# Designing a minibinder against the strand face of a BTB domain-containing protein

This site asks a binder to cover nonpolar side chains while also accommodating the charges and exposed backbone around them. The target, a BTB domain-containing protein from Acanthomorphata, presents greasy strands flanked by loops and helices that carry both acidic and basic residues. The binder is a 65-residue miniprotein with three helices.

Target sequence: MLNLNQTDDNSNPIQDPVSLNVGGEIYTTTLDTLTRCRDSMLGAMFTGQIPVLRDNRGNVFIDRDGKVFRYILNFLRSSSLDLPDDFSELALLRQEADFFQIHPLLEQIHRYEATMPLCLKRGPLGAMIIANFDSKVCVIRF

Starting binder sequence: SEAERRARLMEEIIELFQEEGRRQGPQSPADLAEIRRDLEDFMEDMSAVELENFLRQAREFFAAN

Predicted structure:
Amino acid sequence: MLNLNQTDDNSNPIQDPVSLNVGGEIYTTTLDTLTRCRDSMLGAMFTGQIPVLRDNRGNVFIDRDGKVFRYILNFLRSSSLDLPDDFSELALLRQEADFFQIHPLLEQIHRYEATMPLCLKRGPLGAMIIANFDSKVCVIRF
Amino acid sequence: SEAERRARLMEEIIELFQEEGRRQGPQSPADLAEIRRDLEDFMEDMSAVELENFLRQAREFFAAN
């Protein structure tokens, strides 16, 4: 549900640094970063092609899960998908990258998925231990 | 479709591990069902691309070990 506490007419123009409220998480960045992928929803919002919402404190408001948005923002900053070793939210990140239509990020997520190393080991009595990069572990006993 | 591809890959992976189990020794229907259940839980959130990667790596592992 969109929170429409302010008008969409740019009566308070967006200037650097930009303060974003993404589902309650506050991010500070620049217009240059936000418009790096001009074909994305963020590119459209911050080049004035679609209206933006604001919260009660004046932050640009985006009614999405803020949990993985930091990784989207870091991708826009560096053009590289950099995830911590114990990252476990890949499905959510893919969903949000798709929502924002950040096609270069979707492409890098696809490559990451296709090449993600798995740990496969024999355990005691011939059991198999399987761990993926997201730290999910499976033990198969034959 | 994505769902059909996922289902096919999951079944191939389950069959691969069940075959490895048979190489280890006799397998009851309960043993095979347990392998299936554990793998289905592990693969639950994997995309078709991730499943293809898993299948490839598992095949390589079993061929080498």

All structures and outcomes here come from a model's predictions, with no laboratory measurement behind them. Each variant is made from, and compared with, the best design up to that point, called the working design.

## The strands and the adjoining loop

F42Y/Q57M is predicted to bind more weakly. In the starting design, Phe42 on binder helix 2 lies against the target's Ile130, Lys136, Val137 and Cys138, while Gln57 on helix 3 hydrogen-bonds to the target backbone at Met116 and Leu118. The variant cannot be placed reliably. Tyrosine adds a hydroxyl to a largely nonpolar contact and methionine removes an amide, but this pair cannot separate the two effects.

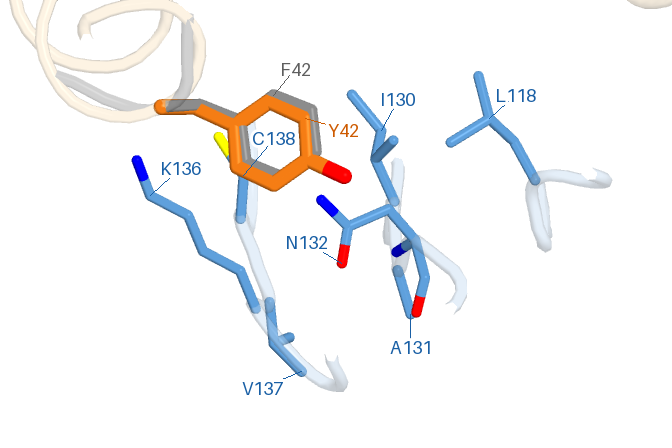
F42Y, overlaid on the earlier design's pose near Ile130, Lys136, Val137 and Cys138, with the old side chain gray, the new one orange and target residues blue. Throughout, dashed lines are the polar contacts of just the one model drawn; a bond that most other predictions lack is treated as absent in the text.

D38T is predicted to be tolerated, with no clear gain or loss. Asp38 on binder helix 2 only grazes the target strand from Cys138 to Ile140. Threonine settles against Cys138, and the binder's Met46 and Glu50 reach target Phe133. These additions bring no evident benefit, and the starting sequence remains the working design.

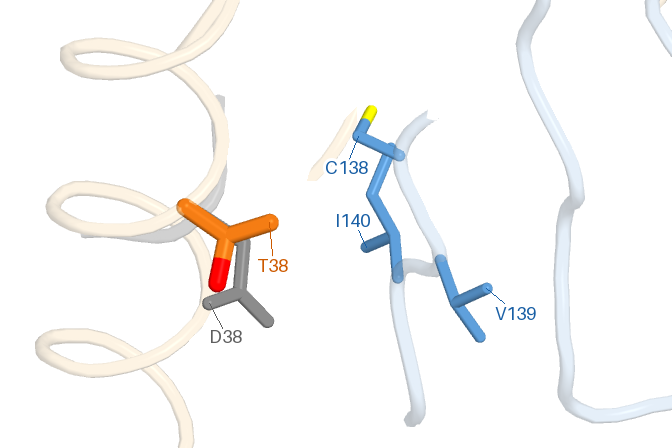
D38T beside target Cys138, Val139 and Ile140.

Q57M on its own is predicted to be damaging. The model again finds no dependable arrangement, so this change could by itself account for the result of F42Y/Q57M. Methionine is about as long as glutamine and could still cover target Leu118, but it cannot reproduce the amide's hydrogen bonds. The exposed backbone of this target loop probably needs a polar partner.

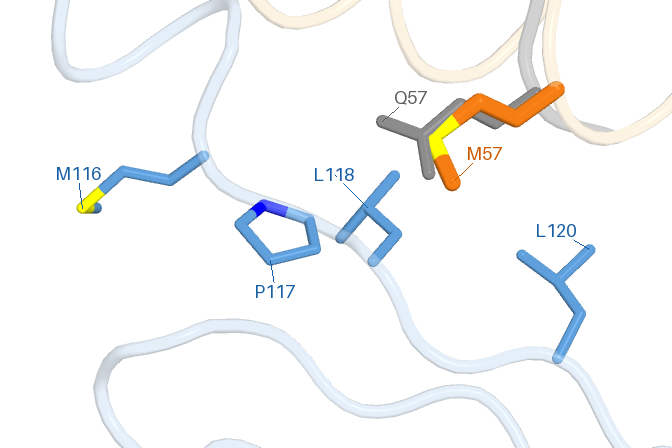
Q57M alongside target Met116, Pro117, Leu118 and Leu120.

By the model, V49H/F54Y is less likely to bind. Both positions lie on binder helix 3, where Val49 rests on the target helix at His110, Glu113 and Ala114, and Phe54 covers Leu118 and Ile130. The variant's placement is uncertain. Each change adds both bulk and polarity to a nonpolar side chain, and either could be responsible.

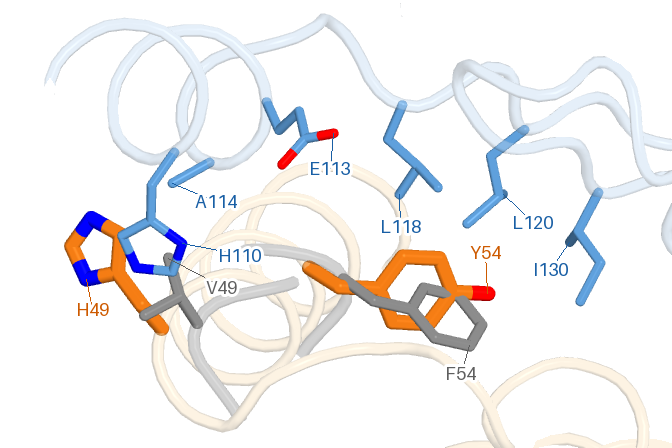
V49H/F54Y with target His110, Glu113, Ala114, Leu118 and Ile130.

F54H is predicted to weaken binding. It replaces the phenyl ring over target Leu118 and Ile130 with a smaller, more polar imidazole, and no well-defined complex emerges. Neither aliphatic side chain can hydrogen-bond to histidine, which suggests that this spot needs a nonpolar surface as well as a flat ring.

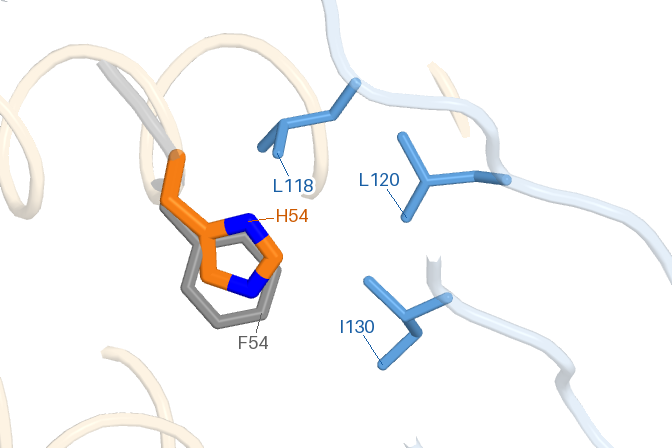
F54H, overlaid on the earlier design's pose near target Leu118, Leu120 and Ile130.

I35S/F42V leaves predicted binding about where it was. On binder helix 2, Ile35 touches target Ile140 and Phe142, whereas serine merely brushes Arg141. Val42 retains only Cys138 among the partners of Phe42. The binder also loses the contact from Gln24 to Phe142 and the backbone hydrogen bond from Asp41 to Lys136. That so much can go suggests these helix 2 positions bear a modest share of the interface. The working design is unchanged.

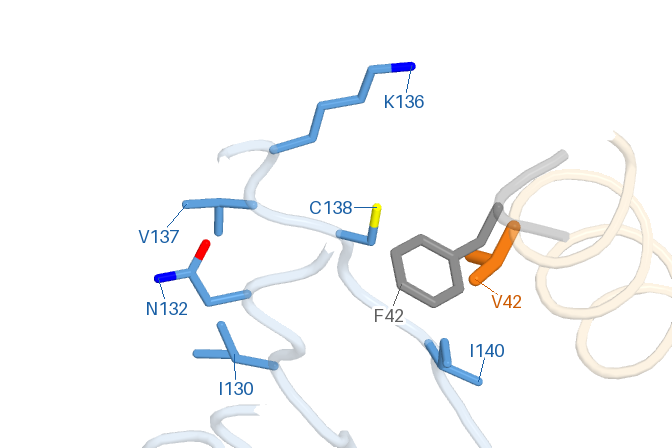
F42V near target Ile130, Lys136, Val137 and Cys138.

## The charged rim

N65E is predicted to bind more tightly. Asn65, the binder's last residue, only skims target Arg122. Glutamate is longer and negatively charged, and it forms a salt bridge with that arginine, which already pairs with the binder's Glu20 in the starting design. The new ion pair plausibly outweighs the lost contact between binder Phe61 and Arg122. N65E enters the working design.

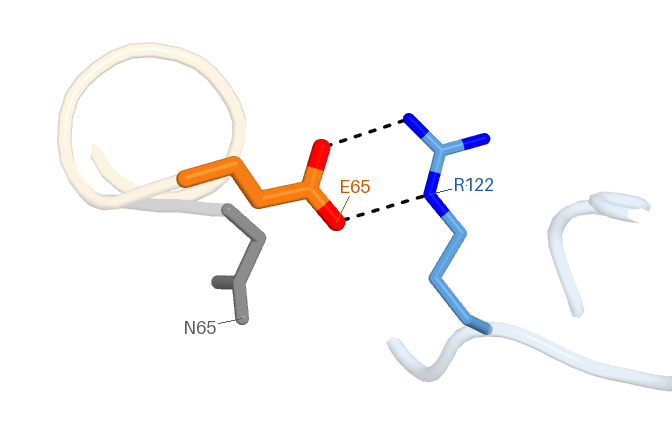
N65E next to target Arg122.

The model predicts D45E/E50L to be advantageous. Glu50 on binder helix 3 sits close to a like charge, target Glu113. Leucine removes that repulsion, keeps the contact and also reaches Phe133. In the preceding binder loop, Asp45 has no steady partner, while Glu45 hydrogen-bonds through its backbone to target Arg94.

The neighbors adjust as well: binder Met46 meets Phe133, Ser47 meets Arg94, and Asn53 bonds to the backbone of Glu113. Binder Phe17 leaves Met128, and the backbone bonds to Lys136 disappear. Trading repulsion for nonpolar contact is an attractive explanation, but neither change is tested alone. Both are carried forward.

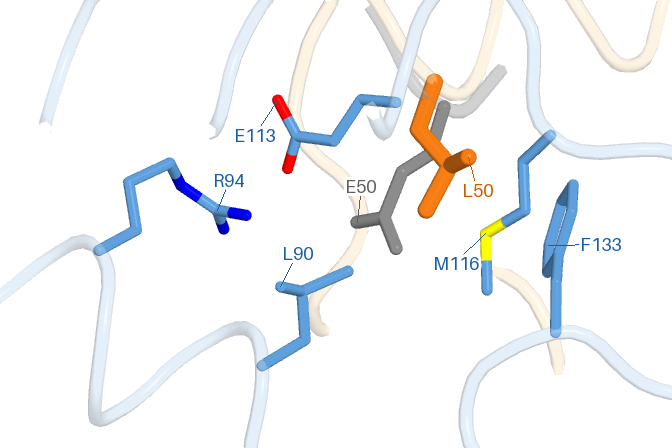
E50L among target Leu90, Arg94, Glu113, Met116 and Phe133.

S47D makes binding less likely, by the model. Ser47, in the binder loop before helix 3, touches target Arg94 and hydrogen-bonds to Glu113. Aspartate gains a salt bridge with Arg94, but gives up that hydrogen bond and brings its charge close to Glu113. Between opposite charges, a small neutral hydroxyl appears to be the better compromise.

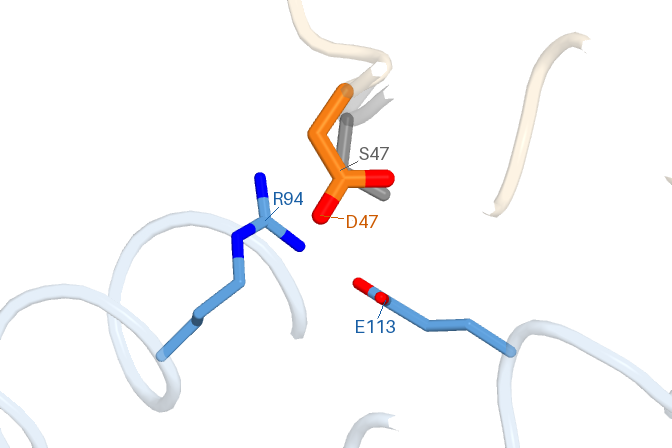
S47D with target Arg94 and Glu113.

Weaker binding is predicted for S47E/F61R. Glu47 still touches target Arg94 but loses serine's hydrogen bond to Glu113, and the bond from binder Glu45 to Arg94 also goes. On helix 3, Phe61 covers target Leu120, Lys121 and Met128. Arginine keeps Leu120 and bonds to its backbone, but leaves the other two and puts a positive charge near Arg122. Either change could be costly, and added nonpolar contacts from binder Phe17 and Leu50 evidently do not compensate.

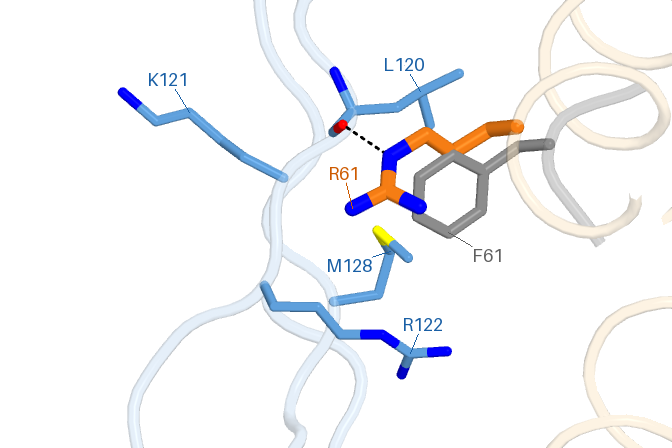
F61R near target Leu120, Lys121, Arg122 and Met128.

## The surface from Leu118 to Phe142

E12Q/I35V is more likely to bind, according to the model. Position 12 on binder helix 1 has no steady target contact as either glutamate or glutamine. Val35 touches the same target residues as isoleucine, Ile140 and Phe142. The contacts therefore do not explain the gain, and neither change can be credited alone. Both join the working design.

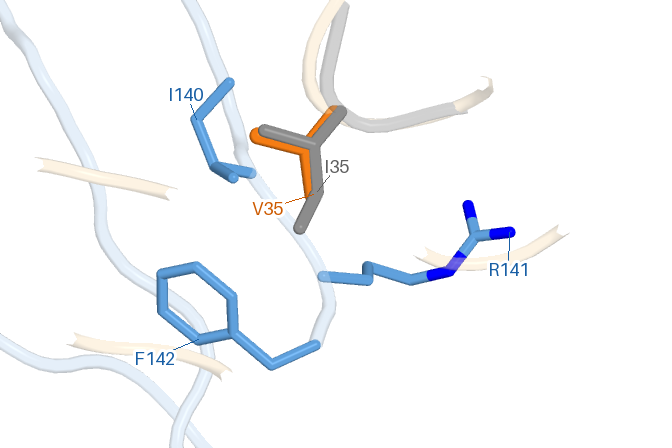
I35V beside target Ile140, Arg141 and Phe142.

A58L is predicted to tighten binding. Ala58 on binder helix 3 hardly reaches target Leu118 and Leu120, while leucine makes firm contact with Leu118, probably filling space left by the methyl group. Helix 1 also shifts its contacts: Phe17 exchanges target Ile130 for Met128 and Phe142, and Glu20 gains Met128. Binder Phe42 loses Phe133. The benefit may be both local and indirect, and A58L is kept.

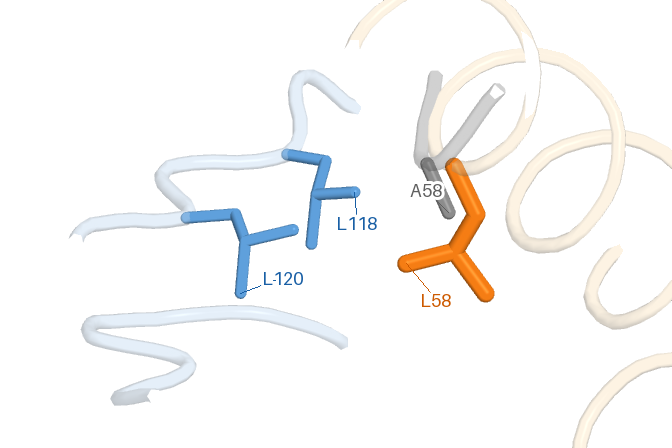
A58L facing target Leu118 and Leu120.

E20R/Q27M is predicted to be damaging. Glu20 on binder helix 1 forms a salt bridge with target Arg122 and touches Met128 and Phe142. Arginine retains only Phe142. In the following loop, Gln27 grazes Phe142 and methionine finds no steady partner. Among other rearrangements, binder Phe17 leaves Met128 and Val35 leaves Phe142. The lost salt bridge is the likeliest cause, although it is not isolated.

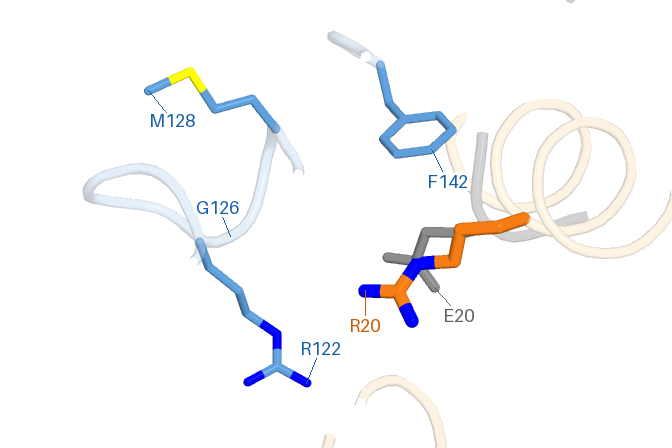
E20R with target Arg122, Gly126, Met128 and Phe142.

F61Y is predicted to bind much more weakly. Tyrosine keeps the contacts of Phe61 with target Leu120 and Met128 and adds Lys121, but its hydroxyl gains no hydrogen bond. On binder helix 1, Glu20 loses Met128, and Gln24 loses its contact and backbone hydrogen bond with target Gly126, while Phe17 regains Ile130. The hydroxyl may disturb the fit of the neighboring helix, though these shifts only partly explain so large a drop.

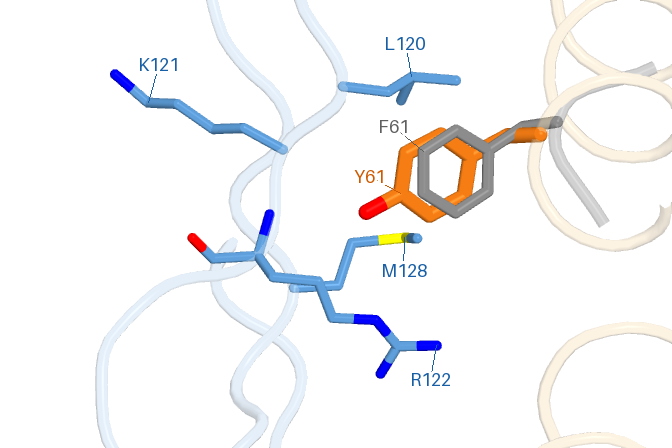
F61Y near target Leu120, Lys121, Arg122 and Met128.

## The target helices and their surroundings

With E45M, the model finds binding far less likely. This binder loop position keeps its hydrogen bond to target Arg94, as a backbone interaction can when the side chain changes. Farther away, binder Phe17 and Glu20 both leave Met128, Phe17 leaves Phe142, and Asp41 regains its bond to Lys136. The acid may help through longer-range attraction or by shaping the loop, but the local contacts do not explain the loss.

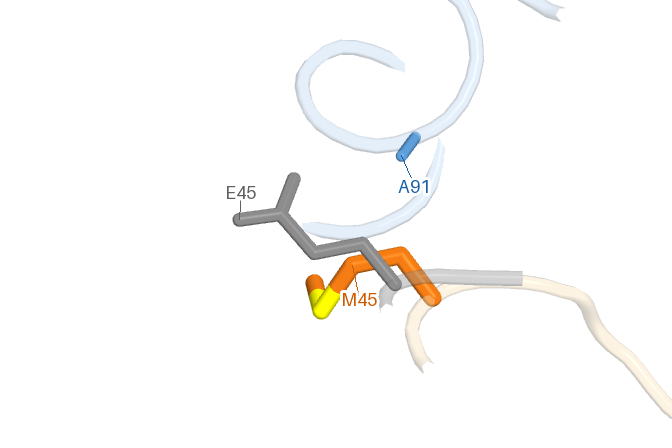
E45M beside target Ala91.

L50F is predicted to be strongly damaging. In the working design, Leu50 nestles among target Glu113, Met116, Phe133 and Asp134. Phenylalanine touches all of these and adds Leu90. Elsewhere, however, binder Phe17 and Glu20 lose Met128, and Phe42 moves from Ile130 toward Ala131 and Phe133. The larger, rigid ring may gain local contact at the expense of the binder's overall seating.

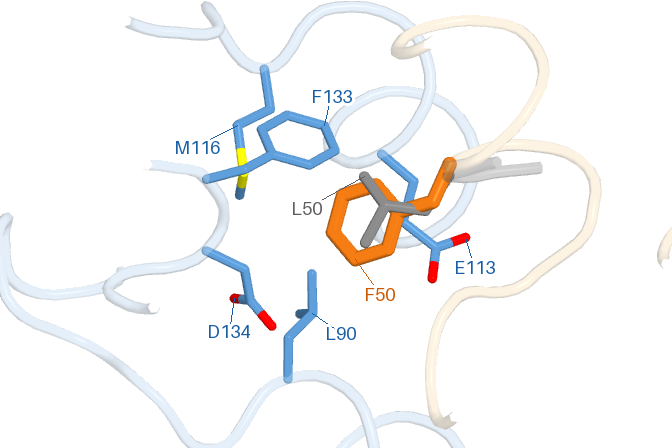
L50F among target Leu90, Glu113, Met116, Phe133 and Asp134.

Much weaker binding is predicted for V49W/Q57L. Tryptophan puts a large ring where Val49 meets the target helix at His110, Glu113 and Ala114. Leucine removes the amide through which Gln57 bonds to the backbone of Met116 and Leu118. No trustworthy placement results. This agrees with Q57M, although crowding at position 49 may also contribute.

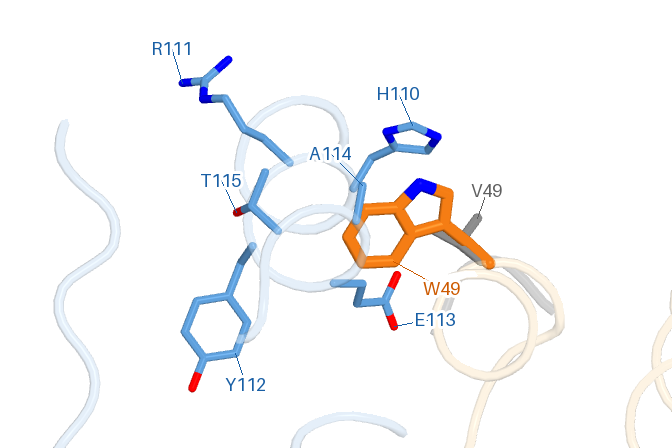
V49W, overlaid on the earlier design's pose along the target helix from His110 to Thr115.

L39E/N53I is far less likely to bind, by the model. Leu39 on binder helix 2 rests against target Ile140, a poor neighbor for a carboxylate. Asn53 on helix 3 touches Ala114 and hydrogen-bonds to the backbone of Glu113 and Met116, bonds that an isoleucine side chain cannot make. The model cannot settle on a bound arrangement, and either mismatch could be the cause.

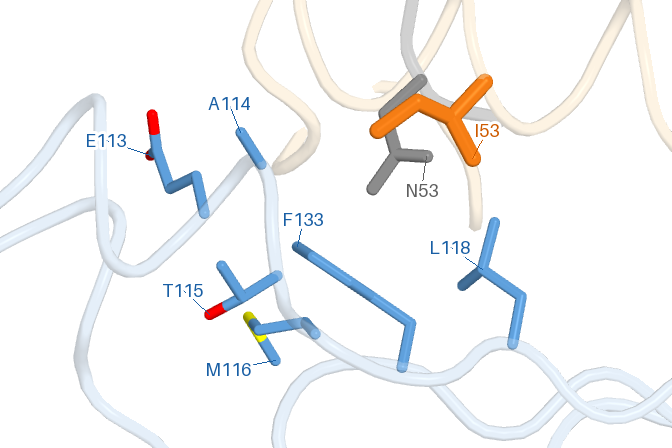
N53I near target Glu113, Ala114, Met116 and Leu118.

## The interface as a whole

The best design overall combines E12Q/I35V/D45E/E50L/A58L/N65E. It is predicted to bind much more tightly than the starting design, and its interface is modelled with confidence.

Final binder sequence: SEAERRARLMEQIIELFQEEGRRQGPQSPADLAEVRRDLEDFMEEMSAVLLENFLRQLREFFAAE

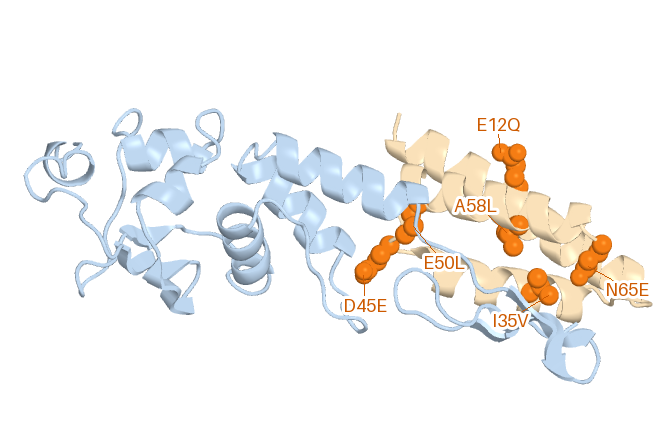
The whole final complex, with the target pale blue, the binder pale orange and side chains that differ from the start shown as orange spheres.

The predictions favor a binder whose helix 3 alternates nonpolar coverage with hydrogen bonding. Binder Phe54, Leu58, Phe61 and Phe62, joined by Phe17 from helix 1, cover the target surface formed by Leu118, Leu120, Met128 and Ile130. Binder Val49 and Leu50 supply moderately sized nonpolar side chains near target Glu113. The amides of Gln57 and, with less direct evidence, Asn53 satisfy the target backbone between Glu113 and Leu118. On helix 2, Val35, Leu39 and Phe42 extend the coverage to target Cys138, Ile140 and Phe142, with some latitude at positions 35 and 42.

At the rim, the model prefers acids at binder positions 20 and 65 facing target Arg122, a neutral serine at 47 between Arg94 and Glu113, and glutamate over methionine at 45. It disfavors like charges near Glu113 or Arg122, polar rings at 54 or 61, nonpolar replacements for the amides, and an aromatic ring at 50, even where such a change adds local contact.